User: How can a nanobody grip a sheet where greasy side chains lie among acidic and basic ones? The target is ribosomal protein bS6 from Corynebacterium aurimucosum.

Target: MRHYEVMIILDPNQDERTVTPSLDKFLEAIRKDGGKVEKVDVWGKRRLAYPINKKEEGIYAVVELECESHSVLELDRRLNLNDSILRTKVLRTDSK

Starting nanobody: EVQLVESGGGLVQAGGFLRLSCELRGSTSDDLDMAWFRQAPGKEREFVAGMSDEIIYGEFVKGRFTISRDNAKSTVYLQMSSLKPEDTAIYFCARLLSFTGFLKVEGYEYWGRGTQVTVSS

This is the structural model for those sequences.
């Protein structure tokens, strides 16, 4: 088990209140693999440093995980198939 | 081996300009999520500017500094203008380790050795 942070930037043309519920369907796979979702933190709409898909803003969320590497990689893959998600980034935060 | 190499520091008069550079070497990642911190004598490192999918400046910057990057050169820049004697410090670049620690020293890894900026009155 390792600790990860996943930054998820979603299409700004949606209700921020729907972000956590929409992410839960993806995060269930982490729990089924024996991992743990430590926190889901929705930061809200923010300006992008560079446009993504002609969007100049995105809804930012950070998910903190404790899981196996294959689990977070599969999560990242599934998120990137979703049209509502502009970008994802994964960092392993328990580096020594 | 990941290495960050700062350059562009020096002595400048108050009101002057400097452009700091931070080159990332030895990384296979194409992400240049990095920040500039500074440390004046007797003080702790403080956040100056950071760049990921968003850009954030420290409150003291007040529009005087601009962070940018050139992905082809694997380099992040800090363009400093309207420099004041209180900007005198060693400026460090560092690579992001944690999104939740974006503004904190603890959120960064692979620190450069630093470049001295001295602003005379």
């Amino acid at each position: 088990m390792r600790h990860y942070e996943v930054m998820i930037i979603l299409d700004p043309n949606q209700d921020e209140r729907t972000v956590t519920p929409s992410l839960d369907k993806f995060l269930e796979a982490i729990r089924k693999d024996g991992g743990k979702v430590e926190k889901v933190d929705v930061w809200g709409k923010r300006r992008l440093a560079y446009p993504i898909n002609k969007k100049e803003e995105g809804i930012y969320a950070v998910v903190e995980l404790e899981c196996e590497s294959h689990s977070v990689l599969e999560l990242d893959r599934r998120l990137n198939l979703n049209d509502s998600i502009l970008r994802t980034k994964v960092l392993r935060t328990d580096s020594k | 081996e990941v290495q960050l190499v700062e350059s562009g520091g020096g002595l400048v008069q108050a009101g002057g300009f400097l452009r700091l550079s931070c080159e990332l070497r030895g990384s296979t990642s194409d992400d240049l999520d990095m920040a500039w911190f500074r440390q004046a004598p007797g003080k702790e490192r403080e956040f100056v500017a950071g760049m990921s999918d968003e850009i954030i400046y420290g409150e003291f910057v007040k529009g005087r500094f601009t962070i940018s990057r050139d992905n082809a050169k694997s380099t992040v820049y800090l363009q400093m203008s309207s420099l004041k004697p209180e900007d005198t410090a060693i400026y460090f670049c560092a690579r992001l380790l944690s999104f939740t620690g974006f503004l904190k020293v603890e959120g960064y890894e692979y620190w450069g050795r630093g470049t001295q900026v001295t602003v005379s009155s």

Model: It has to cover the nonpolar patches while finding partners for the charges it buries. Every structure and outcome here is computed, not measured. Numbering is sequential along each chain, not by an antibody scheme, and the baseline is the best design so far.

User: I'm considering ordering Glu54Trp with Thr100Arg. Better or worse than the baseline?

Model: Worse; predicted binding drops. In CDR2, Trp54 trades a salt bridge to target Arg46 for packing on Met7, Trp43 and Tyr60. In CDR3, Arg100 pairs with target Glu64 but gives up threonine's hydrogen bonds to Glu5. Binder Asp53 also loses its packing, so the losses may outweigh the gains.

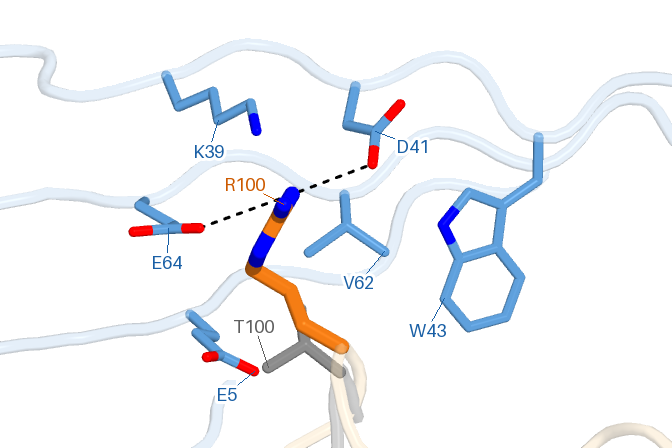
Thr100Arg near target Glu5 and Glu64, with the old side chain gray, the new one orange and target residues blue. Each close-up shows one of several predicted models, with close polar atoms joined by dashes; the discussion ignores those that don't recur across predictions.

User: Does Ser52Tyr, Asp53Thr, Ser98Gly and Thr100Ile together bind more tightly?

Model: No; predicted binding is far weaker, with no reliable pose. Threonine cannot replace Asp53's salt bridges to target Arg87 and Lys89, and the CDR3 edits remove hydroxyls that bond to target Glu5. Either loss could matter.

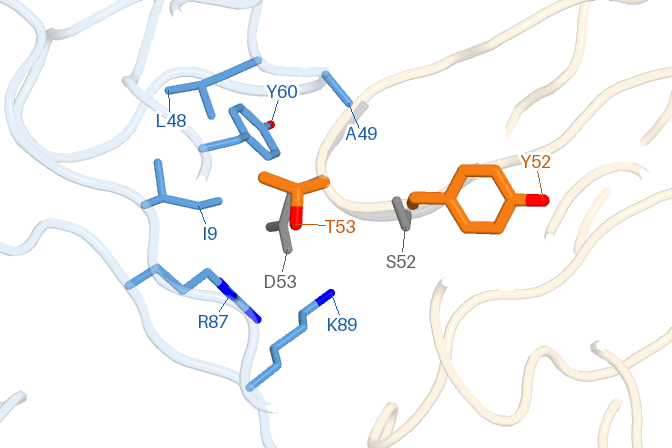
Asp53Thr and Ser52Tyr overlaid on the earlier pose, near target Ala49, Arg87 and Lys89.

User: If the baseline acquires Leu96Phe, Leu97Val, Phe99Asn and Thr100Ser, which way does binding move?

Model: Sharply downward, the prediction says, and the docking is uncertain. Binder Phe99 lies against target Met7, Lys89 and Leu91, a patch that small, polar asparagine probably covers poorly.

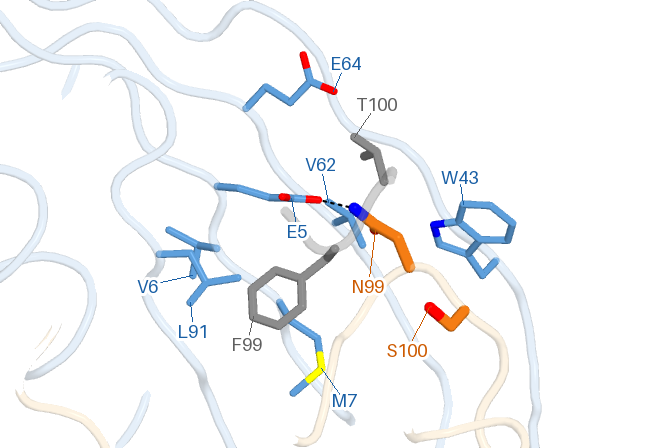
Phe99Asn and Thr100Ser near target Glu5, Met7 and Leu91.

User: Evaluate Asp53Val, Glu54Ala, Leu97Asn and Thr100Arg.

Model: The variant is predicted to underperform badly and finds no settled position. It strips CDR2 of the acids that pair with target Arg46, Arg87 and Lys89, a plausible cause among several.

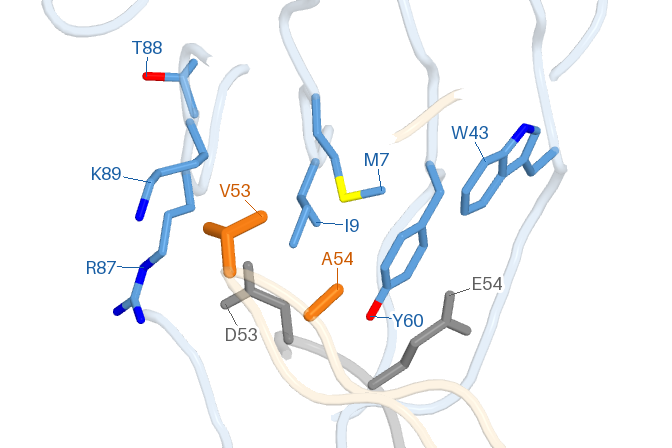
Asp53Val and Glu54Ala near target Tyr60, Arg87 and Lys89.

User: Can I order Ser52Ala with Ile55Gln without losing binding?

Model: No, expect a steep drop, with no dependable pose. Binder Ser52 only grazes the target, while Ile55 rests on target Ala49. Such modest contacts don't explain so large a loss.

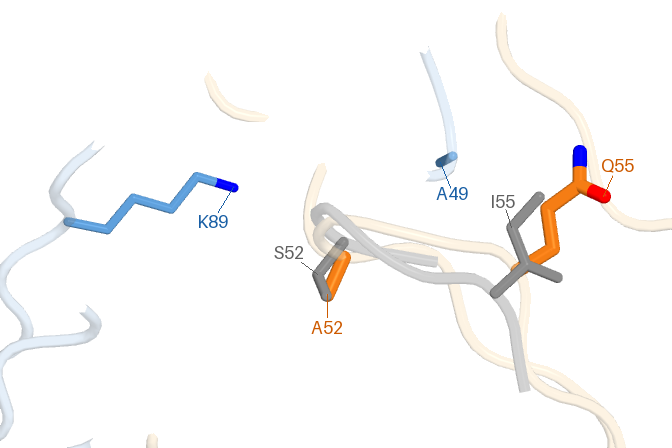
Ile55Gln and Ser52Ala overlaid on the earlier pose, near target Ala49 and Lys89.

User: Claim: Asp31Gln, Glu54Asp, Ile55Met and Ser98Asn make a better binder. Agree?

Model: Disagree; predicted binding is much worse, and placement is unresolved. A shorter acid may miss target Arg46, and asparagine may not reproduce Ser98's hydrogen bond to target Glu5.

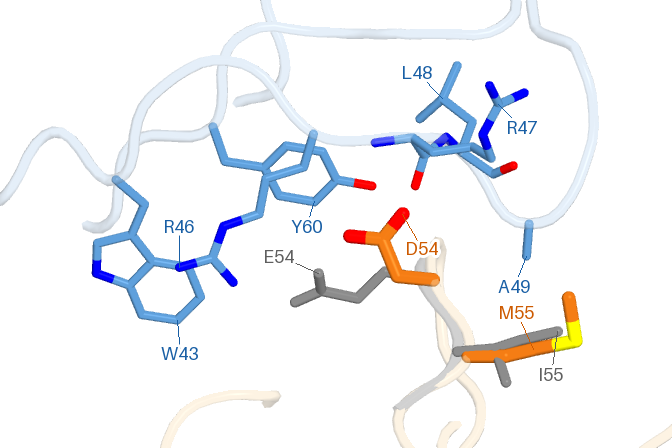
Glu54Asp and Ile55Met overlaid on the earlier pose, near target Arg46 and Ala49.

User: What about ordering Ser52Leu, Leu96His, Phe99Trp and Thr100Asp: better or worse?

Model: Far worse in the prediction, with no credible pose. Asp100 would set a negative charge beside target Glu5, where threonine hydrogen-bonds. His96 also makes a contact with target Leu91 more polar, and tryptophan may overfill Phe99's place.

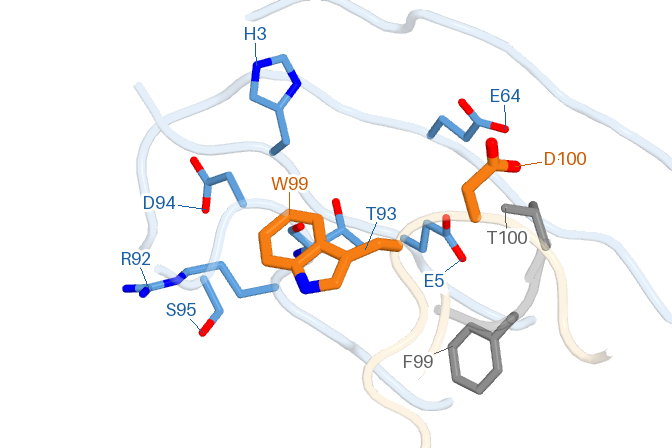
Phe99Trp and Thr100Asp overlaid on the earlier pose, near target Glu5 and Glu64.

User: Is binding tighter with Asp31Glu, Asp33Gly, Leu96Phe and Phe99Asp?

Model: No; it is computed to be much weaker, and the complex is ill-defined. Gly33 removes CDR1's salt bridge to target Lys89. Asp99 would bring a charge onto the nonpolar patch beside target Glu5, which is probably costly.

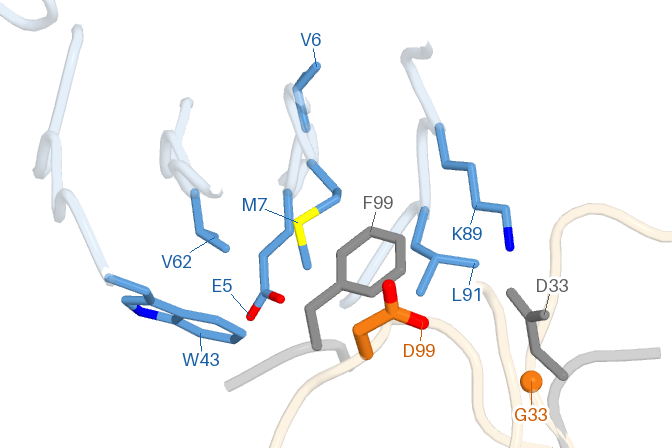
Phe99Asp and Asp33Gly overlaid on the earlier pose, near target Glu5, Met7 and Lys89.

User: Suppose the baseline takes Met51Asp and Phe99Tyr. Where does binding go?

Model: Downward, most likely. Asp51 still touches target Tyr50 and adds a hydrogen bond to it. Tyr99 keeps most of phenylalanine's contacts but stops packing on target Glu5. Shielding the new polar groups from water may cost more than the bond repays.

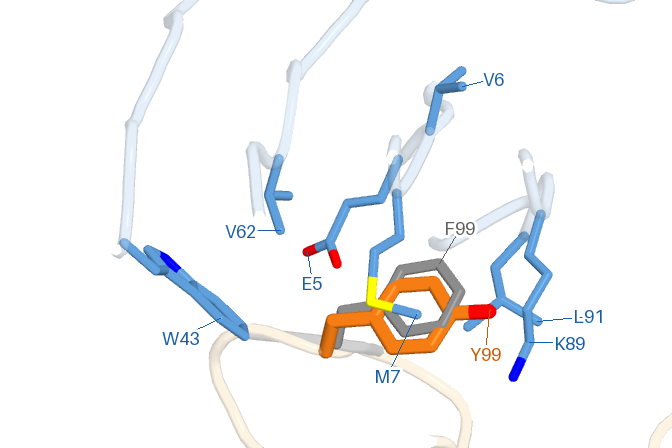
Phe99Tyr near target Glu5, Met7, Lys89 and Leu91.

User: How does Ser98Arg with Phe99Lys compare?

Model: It is predicted to fall far short, without a trustworthy pose. Positive charges might seem to suit target Glu5, but the serine's hydrogen bond and the aromatic ring both go, and target Lys89 may repel the lysine.

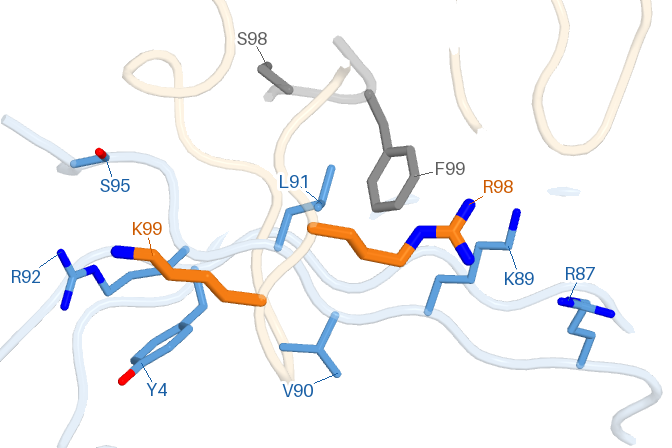
Phe99Lys and Ser98Arg overlaid on the earlier pose, near target Lys89, Leu91 and Arg92.

User: Can I safely order Asp31Tyr, Thr100Arg, Glu106Ser and Glu109Asp?

Model: Yes, predicted binding improves, and this becomes the baseline. Where aspartate only brushed target Lys89, Tyr31 packs along Lys89, Val90 and Leu91 and hydrogen-bonds to Val90's backbone. Arg100 forms salt bridges with target Asp41 and Glu64, despite nearby Lys39, and this time retains the backbone bond to Glu5. Ser106 makes no lasting contact, and Asp109 loses a hydrogen bond to target Ser95. Tyr31 and Arg100 are the likeliest contributors, though neither is isolated.

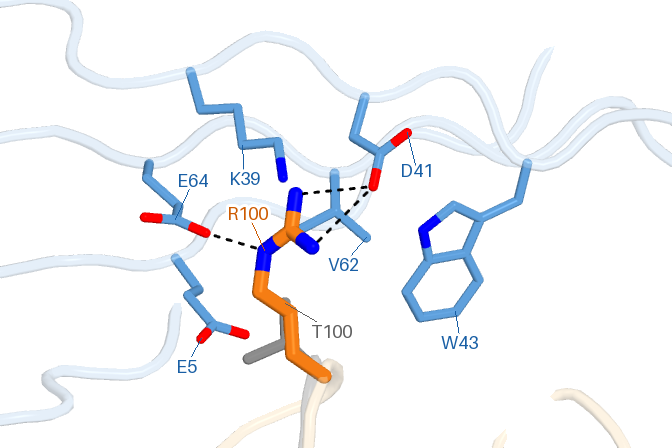
Thr100Arg near target Glu5, Lys39, Asp41 and Glu64.

User: Claim: adding Glu54Trp and Gly101Leu improves binding. Agree or disagree?

Model: Agree, it is modelled to bind better, and both edits carry forward. Trp54 again swaps the salt bridge to target Arg46 for Met7, Trp43 and Tyr60, while Leu101 has no steady contact. Unlike in the first trial, binder Asp53 keeps its packing and adds target Met7. Tryptophan's value therefore seems to depend on the surrounding residues.

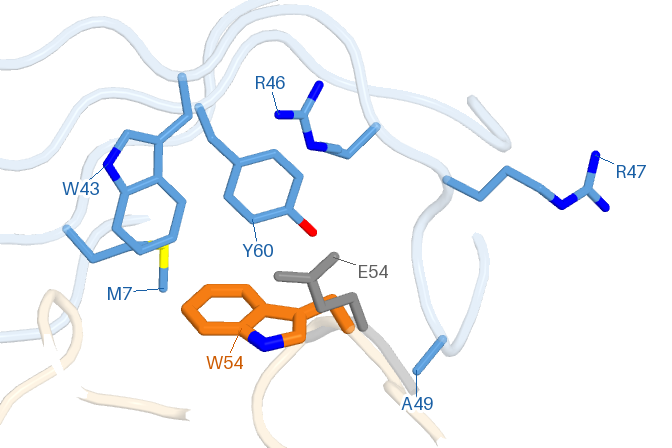
Glu54Trp near target Met7, Trp43, Arg46 and Tyr60.

User: Would an order of Thr28Asp, Ile55Val, Ile56Lys and Leu103Glu bind better or worse?

Model: Better, by prediction, so this is the new baseline. Val55 touches target Ala49 less than isoleucine does, the other three have no steady contact, and framework Arg69 nears the like-charged target Arg87. The contacts don't explain the gain.

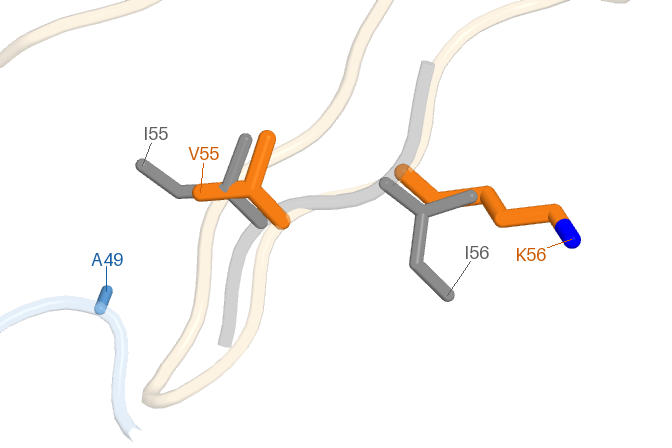
Ile55Val and Ile56Lys with target Ala49.

User: Does Ser98Gly with Phe99Leu tighten binding?

Model: No; expected binding is far weaker, with no clear docking. Glycine loses the hydrogen bond to target Glu5. Leucine stays nonpolar but may not span target Met7, Val62 and Leu91 as the ring does.

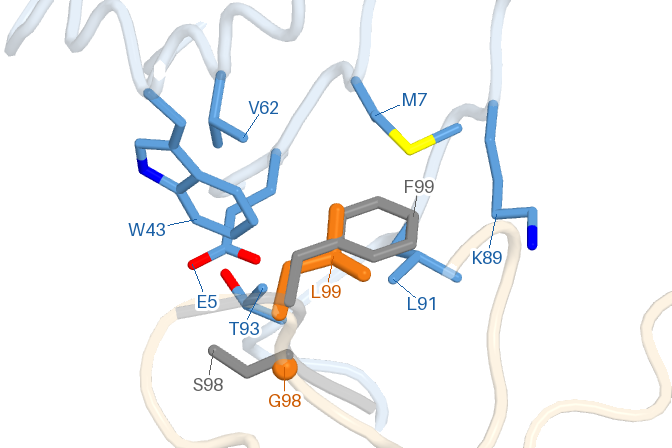
Phe99Leu and Ser98Gly near target Glu5, Met7, Val62 and Leu91.

User: With Ser52Asn, Leu97Phe, Ser98Ala and Arg100Gly, which way would binding move?

Model: Steeply downward in the model, leaving the pose in doubt. Arg100's salt bridges, now to target Glu5 and Glu64, vanish along with Ser98's hydroxyl, probably leaving those acids short of partners.

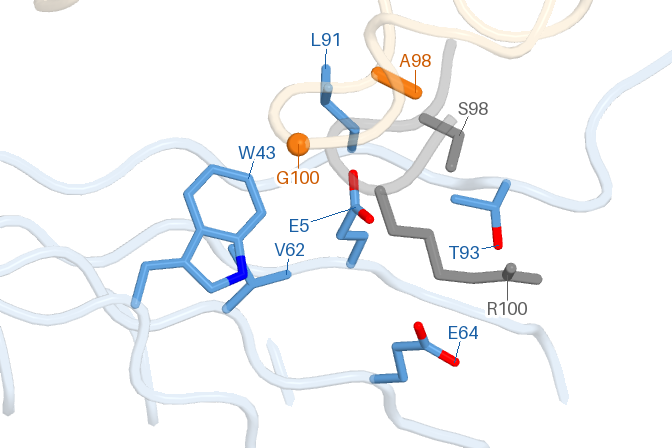
Arg100Gly and Ser98Ala near target Glu5 and Glu64.

User: Evaluate Met51Phe, Ser52Arg, Leu96Ile and Leu97Phe.

Model: Predicted binding falls far below the baseline. Ile96 loses leucine's contact with target Leu91, while Phe97 keeps the one with Thr93. Phe51 and Arg52 make little or no contact. Binder Asp53 gains a hydrogen bond to target Tyr50 but stops packing on Met7, Ile9 and Tyr60, suggesting that CDR2 is displaced.

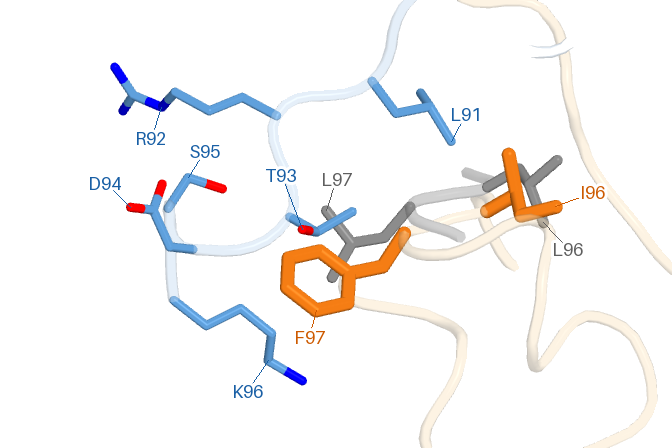
Leu97Phe and Leu96Ile near target Leu91 and Thr93.

User: Which design is best overall?

Model: The one from the thirteenth trial, with a confidently modelled interface and predicted binding far better than the start. It carries Thr28Asp, Asp31Tyr, Glu54Trp, Ile55Val, Ile56Lys, Thr100Arg, Gly101Leu, Leu103Glu, Glu106Ser and Glu109Asp.

Final sequence: EVQLVESGGGLVQAGGFLRLSCELRGSDSDYLDMAWFRQAPGKEREFVAGMSDWVKYGEFVKGRFTISRDNAKSTVYLQMSSLKPEDTAIYFCARLLSFRLFEKVSGYDYWGRGTQVTVSS

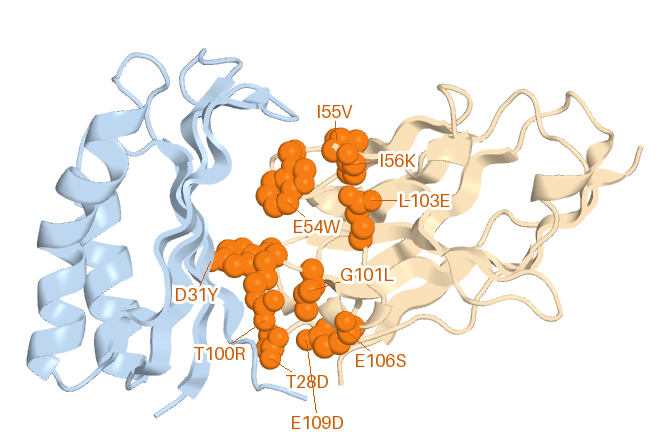
The final complex, with the target pale blue, the binder pale orange and side chains changed from the start as orange spheres.

User: So what does this target want from a binder?

Model: The predictions favor nonpolar cover bordered by matched charges, though grouped edits make each position's role an inference. Binder Phe99 and Leu96 cover the patch around target Leu91, with Tyr31 along the same strand and, in the right context, Trp54 over Met7, Trp43 and Tyr60. Binder Asp33 and Asp53 supply acids for the target's Lys89 and Arg87 cluster. Binder Ser98 offers a hydroxyl to target Glu5, and Arg100 a positive charge to Glu5 and Glu64.

They argue against removing those acids, putting an acid at 100, or replacing Ser52, Leu96, Ser98 or Phe99, since every variant that does so is predicted to bind worse.